The target is maestro heat-like repeat-containing protein family member 1 from Mauremys reevesii.

Target sequence: MDICRHLAKENAELLENLYSTTIASFSSSWEGIRAGAANLAGIILEHTDTQRMKWLDLEHLLMSLQVLEKDPSPTVQLVATELISDICPGRALGE

Starting minibinder sequence: NDRPVAPAPMAILLRKIHRALQVLAALEAAPTPAASIRIERELEKIARQAREFYRRFPTRLTGRLVGVTLAMRQAGRDGSKARRA

The predicted pose of the binder on its target:
């Protein structure tokens, strides 16, 4: 057993815990936290094979991002819209 | 694969960001001046690390890391102003 295997296990737990905190942060009253959380969701998606990560509920994430598209902060709106376009390209085409 | 973004340095930075988010959530619920000063300083260190990481490995992913740290620093500053008002 080497150090690489230990770090890989630690990274998997990190991403799951980070995702839980990220989702909870979408409802923060501080726009900087909401915007940071939306960007973190993007990082998690780029690191995660959605078919292999059972803790990642993509439908729930999409619904949460749709709420953020109506956020009072233009920064939060922009990040949410970009992420939804990455997840659902057909929506960008009007479908 | 790994050369632009090494897993271990990324994981260390993400752990710091996760911990900082937890501190910011606690400050949102129960503001304290000492914790506010500490988190502002920690966020500044994290932001410097993210910018250096982006400078060495300019990718979409490392750019998002910089964005995360900038947004969190703004939240820390806004939290401090709200307490003074």
């Amino acid at each position: 057993m080497d150090i690489c295997r230990h770090l890989a296990k630690e990274n998997a737990e990190l991403l799951e815990n980070l995702y839980s905190t990220t989702i909870a942060s979408f409802s923060s009253s501080w726009e900087g936290i909401r915007a940071g959380a939306a960007n973190l969701a993007g990082i998690i998606l780029e690191h995660t094979d959605t078919q292999r990560m059972k803790w990642l509920d993509l439908e729930h994430l999409l619904m949460s991002l749709q709420v953020l598209e109506k956020d009072p902060s233009p920064t939060v709106q922009l990040v949410a819209t970009e992420l939804i376009s990455d997840i659902c390209p057909g929506r960008a085409l009007g479908e | 694969n790994d050369r632009p973004v090494a897993p271990a340095p990324m994981a260390i930075l993400l752990r710091k960001i996760h911990r900082a988010l937890q501190v910011l959530a606690a400050l949102e619920a129960a503001p304290t001046p000492a914790a506010s000063i500490r988190i502002e300083r920690e966020l500044e260190k994290i932001a410097r690390q993210a910018r250096e990481f982006y400078r060495r490995f300019p990718t979409r992913l490392t750019g998002r890391l910089v964005g995360v740290t900038l947004a969190m620093r703004q939240a820390g500053r806004d939290g401090s102003k709200a307490r003074r008002a």

All structures and binding effects described here are computed, and none has been measured.

Round 1 combines p.Glu28Asp, p.Ala75Leu and p.Gly79Lys. In helix 1, binder Glu28 hydrogen-bonds to target Ser28 and Ser29. In helix 3, Ala75 lies against target Trp30, Gly32 and Ile33, and Gly79 grazes Trp30. The combination is predicted to be severely damaging. No reliable pose emerges; the larger helix 3 side chains may crowd the target, but no change is isolated.

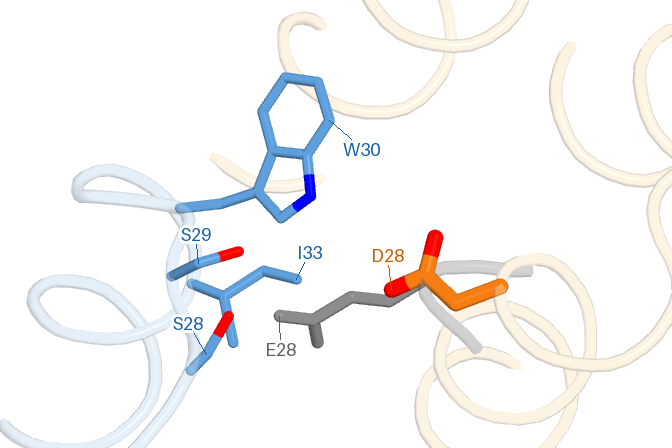
p.Glu28Asp beside target Ser28, Ser29, Trp30 and Ile33, with the old side chain gray, the new one orange and target residues blue. In every panel, a dashed line is a polar contact in that particular model; only those that persist from model to model count as bonds in the text.

Round 2 makes p.His18Leu in helix 1, where the histidine contacts target Asn17, Leu18 and Thr21 and hydrogen-bonds to the threonine. The change is predicted to be tolerated, scoring about level with the start, and is not kept. Leucine reaches the same residues without the hydrogen bond, suggesting that filling this space is enough.

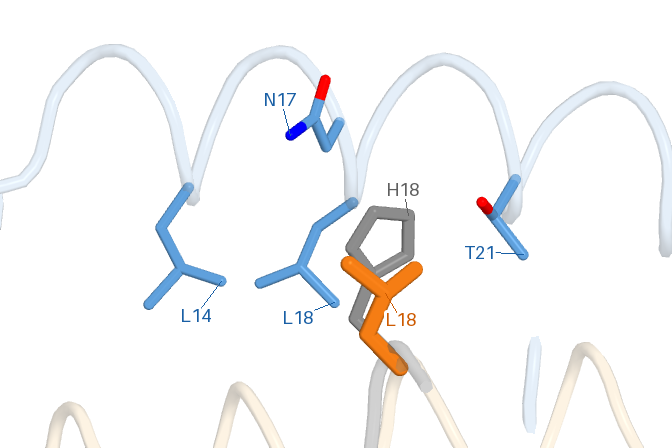
p.His18Leu with target Leu14, Asn17, Leu18 and Thr21.

Round 3 alters helix 1 with p.Ala11Glu, p.Leu24Met and p.Glu28Gln. Binder Ala11 skims target Asn11 and Leu14, Leu24 meets target Trp30 and Ile33, and Glu28 bonds to the serine loop. The variant scores far below the starting design. Methionine keeps leucine's partners and the new glutamate touches target Asn11. Glutamine still bonds to both serines but loses the Ser29 backbone, possibly because a neutral amide is a weaker acceptor than a carboxylate.

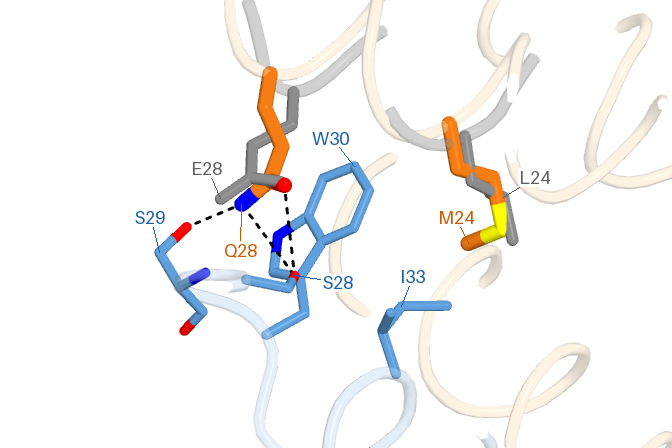
p.Glu28Gln and p.Leu24Met with target Ser28, Ser29, Trp30 and Ile33.

Round 4 places p.Arg60Pro, p.Arg64Pro and p.Leu65Tyr in helix 3. Both arginines form salt bridges with target Glu46 and Asp86, and binder Leu65 rests on target Ile43. The predicted damage is large, and the complex cannot be modelled with confidence. The prolines remove the positive charges and probably disrupt the helix.

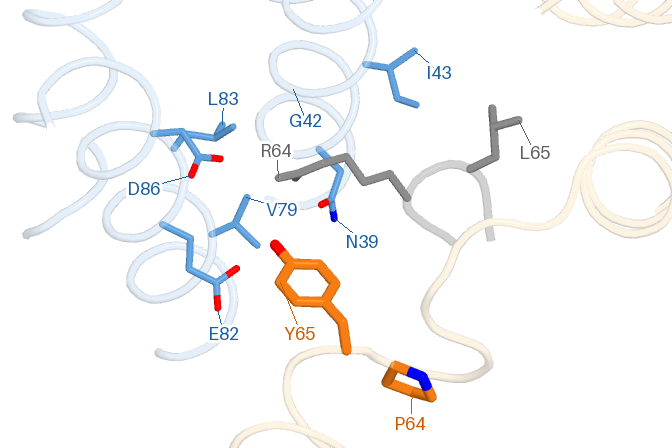
p.Arg64Pro and p.Leu65Tyr laid onto the earlier pose, near target Gly42, Ile43 and Asp86.

Round 5 joins p.His18Leu to p.Ala35Glu and p.Ala71Ser. Binder His18 bonds to target Thr21, Ala35 in helix 2 has no stable partner, and Ala71 in helix 3 touches target Gly32 and Ala35. The set is predicted to be tolerated, without gain, so the start remains the best design so far. Leucine and serine keep their predecessors' neighbors and glutamate stays clear of the target, which may explain the small effect.

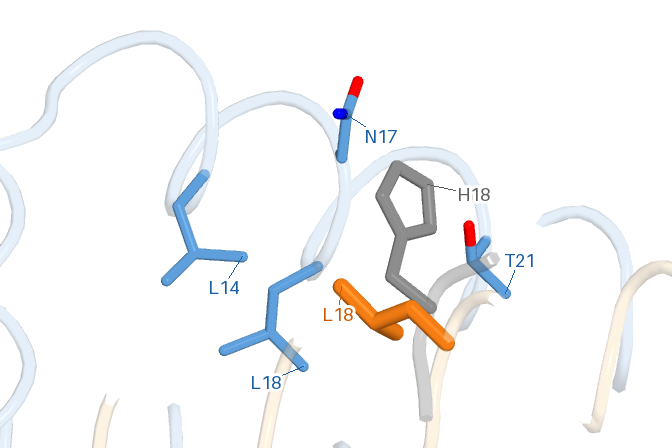
p.His18Leu among target Leu14, Asn17, Leu18 and Thr21.

Round 6 introduces p.Met10Ala, p.Arg60Leu and p.Arg64Leu. Binder Met10 in helix 1 brushes target His47, while the arginines pair with target Glu46 and Asp86. This design scores far below the start and yields no dependable pose. Leucine suits a helix, so lost charge pairing is a plausible cause shared with round 4.

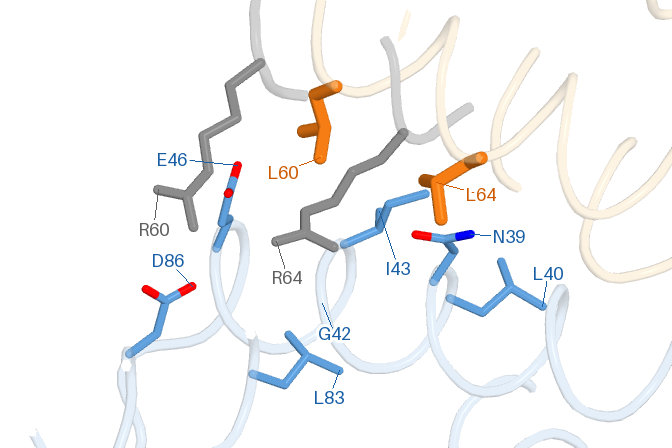
p.Arg64Leu and p.Arg60Leu laid onto the earlier pose, near target Ile43, Glu46 and Asp86.

Round 7 brings together p.Glu28Asp, p.Phe57His and p.Ala71Ser. Binder Glu28 bonds to the target's serine loop, loop residue Phe57 has no lasting contact, and Ala71 meets target Gly32 and Ala35. The trio is predicted to be advantageous and is carried forward. Aspartate releases target Ser28 but still bonds to Ser29, including its backbone, and binder Val68 gains target Gly36. The shorter acid may seat the binder better, though credit cannot be divided. Aspartate alone is therefore unlikely to explain round 1.

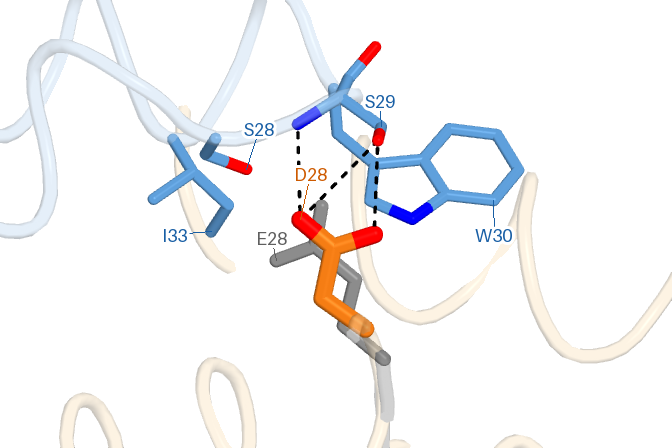
p.Glu28Asp with target Ser28, Ser29, Trp30 and Ile33.

Round 8 comprises p.Pro9Lys and p.Lys16Arg in helix 1 and p.Pro31Arg in a loop, all at sites without persistent target contact. The variant scores above the best design so far and replaces it. The new residues also stay off the target, but the pose shifts: binder Met72 reaches target Gly32 and Gly36, while binder Arg60 loses its salt bridge to target Glu46. The benefit is presumably indirect, perhaps through removing a proline from helix 1.

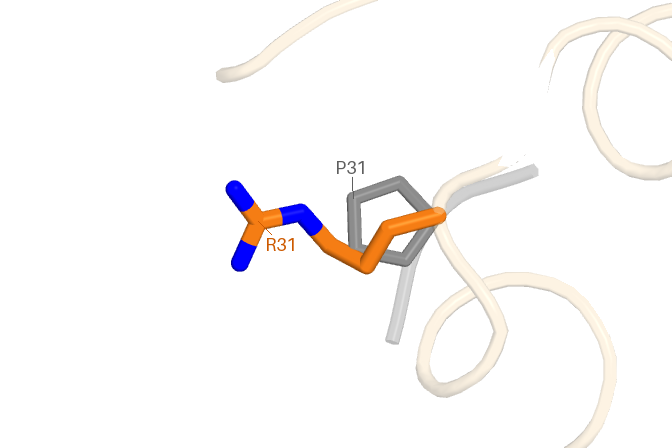
p.Pro31Arg, with the old binder laid onto the new pose and no target residue near enough to draw.

Round 9 tests p.Asn1Gln, p.Arg15Trp and p.Leu61Met. The binder's terminal Asn1 has no steady partner, Arg15 in helix 1 lies on target Leu14, and Leu61 in helix 3 meets target His47. Together the changes are predicted to be strongly damaging. Tryptophan retains target Leu14 and methionine adds Ile43, so the contacts do not explain the loss.

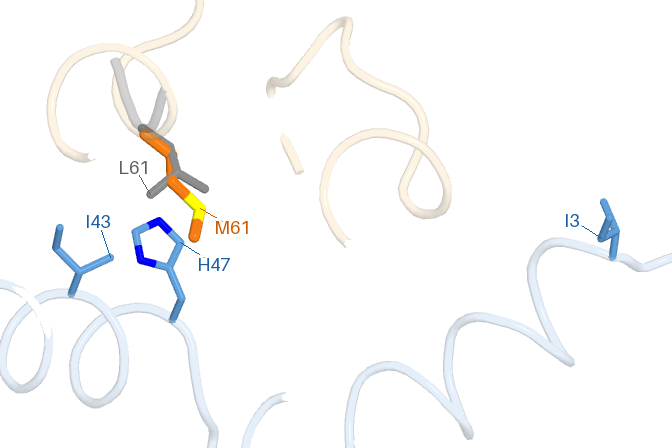
p.Leu61Met with target Ile3, Ile43 and His47.

Round 10 makes p.Asp28Asn, p.Gly76Ala and p.Ala82Arg. Binder Asp28 bonds to target Ser29; in helix 3, Gly76 skims target Trp30, Glu31 and Gly32, and Ala82 has no stable contact. The result scores far below the best design so far. Asparagine and arginine touch target Trp30 and the new alanine finds no partner, but the Ser29 bonds disappear. As in round 3, an amide seems a poor substitute for the acid.

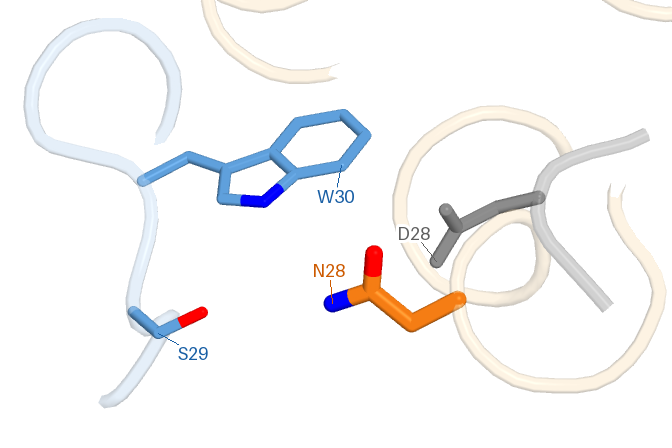
p.Asp28Asn near target Ser29 and Trp30, with the old binder laid onto the new pose.

Round 11 changes only p.Pro7Leu, early in helix 1, where proline grazes target Leu7. A large damaging effect is predicted. Leucine makes no steady contact, and distant binder Met72 and Ala75 lose target Gly32 and Glu31, respectively. Proline may help shape the start of the helix.

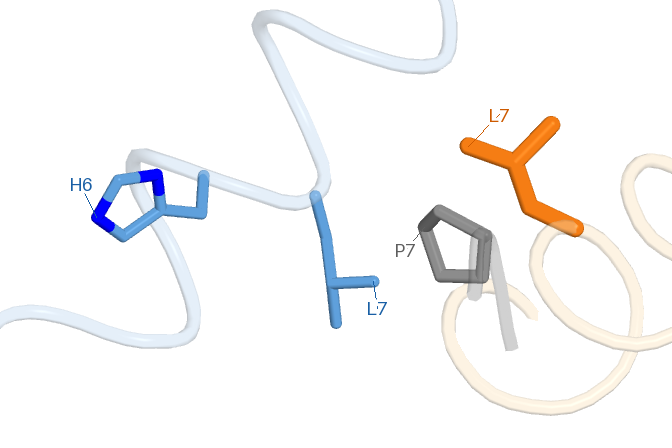
p.Pro7Leu beside target His6 and Leu7.

Round 12 makes p.Arg73Ile, at a helix 3 site with no regular target contact. It is predicted to be advantageous and joins the best design so far. Isoleucine also stays off the target, yet binder Leu21 gains target Thr22, and binder Leu27 and Asp28 gain target Trp30, while some other contacts lapse. A small resettling of the helices is a possible explanation.

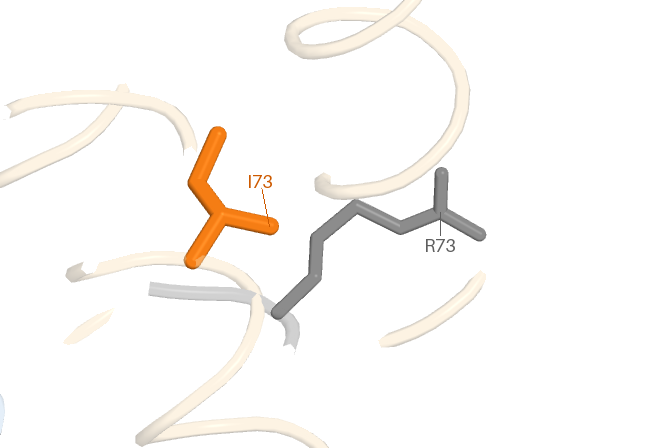
p.Arg73Ile, with the old binder laid onto the new pose and no target residue close enough to draw.

Round 13 combines p.Pro7Ile, p.Leu21Trp and p.Leu65Phe. Binder Pro7 brushes target Leu7, Leu21 in helix 1 sits on target Thr21 and Thr22, and Leu65 on target Ile43. The design scores far below the best design so far. Tryptophan reaches across to target Ile33, Gly36, Ala37 and Leu40 and bonds to Ser25, but the pose shifts and binder His18 loses target Asn17 and Thr21. The bulky ring may displace helix 1, although losing Pro7 could suffice, as in round 11.

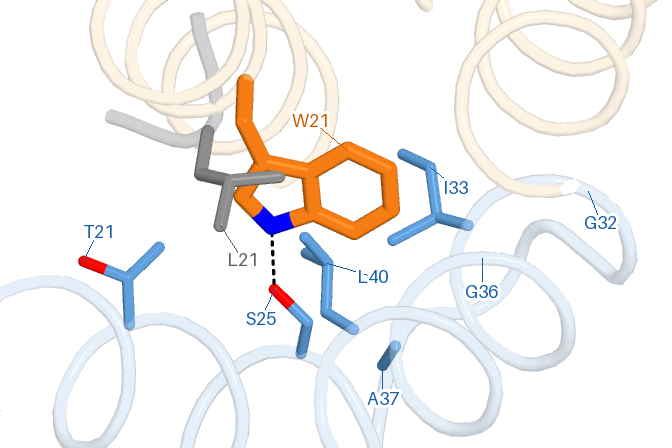
p.Leu21Trp with target Thr21, Ser25, Ile33, Gly36, Ala37 and Leu40.

Round 14 introduces p.Ile17Glu, p.Asp28Tyr and p.Arg64Tyr. Binder Ile17 in helix 1 contacts target Leu18, Asp28 bonds to target Ser29, and Arg64 lies along target Ile43 and pairs with Glu46. The set is predicted to be damaging. Glutamate puts a charge against the target leucine, Tyr28 bonds to Ser29 but no longer to its backbone, and Tyr64 loses the salt bridge. Each could contribute.

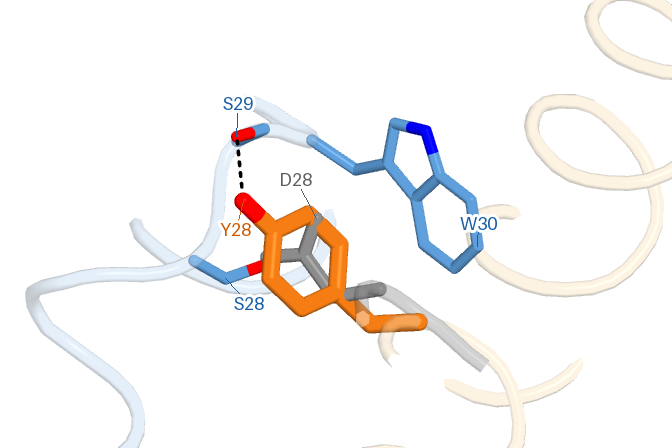
p.Asp28Tyr with target Ser28, Ser29 and Trp30.

Round 15 applies p.Leu27Phe, p.Ala75Leu and p.Gly79Ile. Binder Leu27 in helix 1 rests on target Trp30, Gly79 skims it, and Ala75 faces target Gly32. The variant scores below the best design so far. Phenylalanine and isoleucine both contact target Trp30 and leucine retains Gly32, but binder Met72 loses target Ala37. Extra bulk may hold helix 3 away, consistent with round 1.

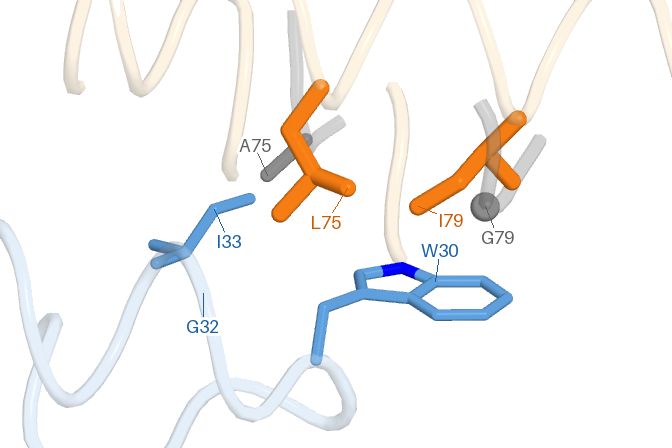
p.Ala75Leu and p.Gly79Ile with target Trp30, Gly32 and Ile33.

Round 16 alters helix 1 with p.Arg15Gln, p.Gln22Met and p.Leu27Arg. The original residues respectively contact target Leu14, graze Thr21 and rest on Trp30. These changes are predicted to be damaging. Glutamine and methionine keep the same partners, but arginine leaves target Trp30, and binder Asp28 trades its Ser29 bonds for one to Trp30. The hydrophobic leucine may help position the neighboring acid.

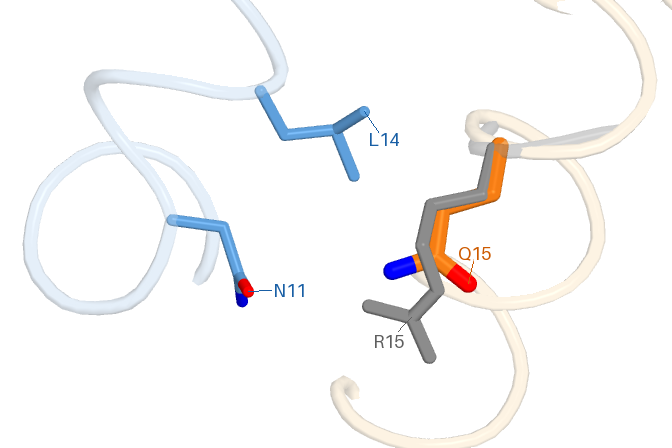
p.Arg15Gln with target Asn11 and Leu14.

The best design overall comes from round 12 and scores far above the start, with a confidently predicted interface. It carries p.Pro9Lys, p.Lys16Arg, p.Glu28Asp, p.Pro31Arg, p.Phe57His, p.Ala71Ser and p.Arg73Ile.

Final sequence: NDRPVAPAKMAILLRRIHRALQVLAALDAARTPAASIRIERELEKIARQAREFYRRHPTRLTGRLVGVTLSMIQAGRDGSKARRA

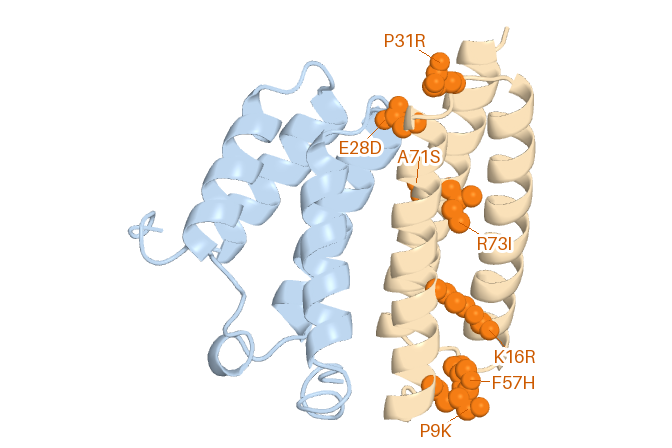
The final complex, with the target pale blue, the binder pale orange and side chains that differ from the start as orange spheres.

For this target, the predictions favor a largely hydrophobic face on binder helices 1 and 3, flanked by charged anchors. In helix 1, binder Leu14, Ile17 and Leu21 cover target Leu14, Leu18, Thr21 and Thr22, while Leu24 and Leu27 meet target Ile33 and Trp30. Binder position 18 accepts histidine or leucine. In helix 3, binder Leu61, Leu65, Val68 and Met72 cover the target surface from Ile33 to His47. The favored anchors are an acid at binder position 28, bonded to the target Ser29 backbone, and binder Arg64, paired with target Glu46.

The predictions also favor keeping binder Pro7 and small residues at positions 75 and 79. They disfavor prolines within helix 3, neutral replacements for either anchor, tryptophan at position 21 and charges at positions 17 and 27, though these were tested only alongside other changes. Added contacts do not guarantee better predicted binding, and sites away from the target, such as binder position 73, can improve it.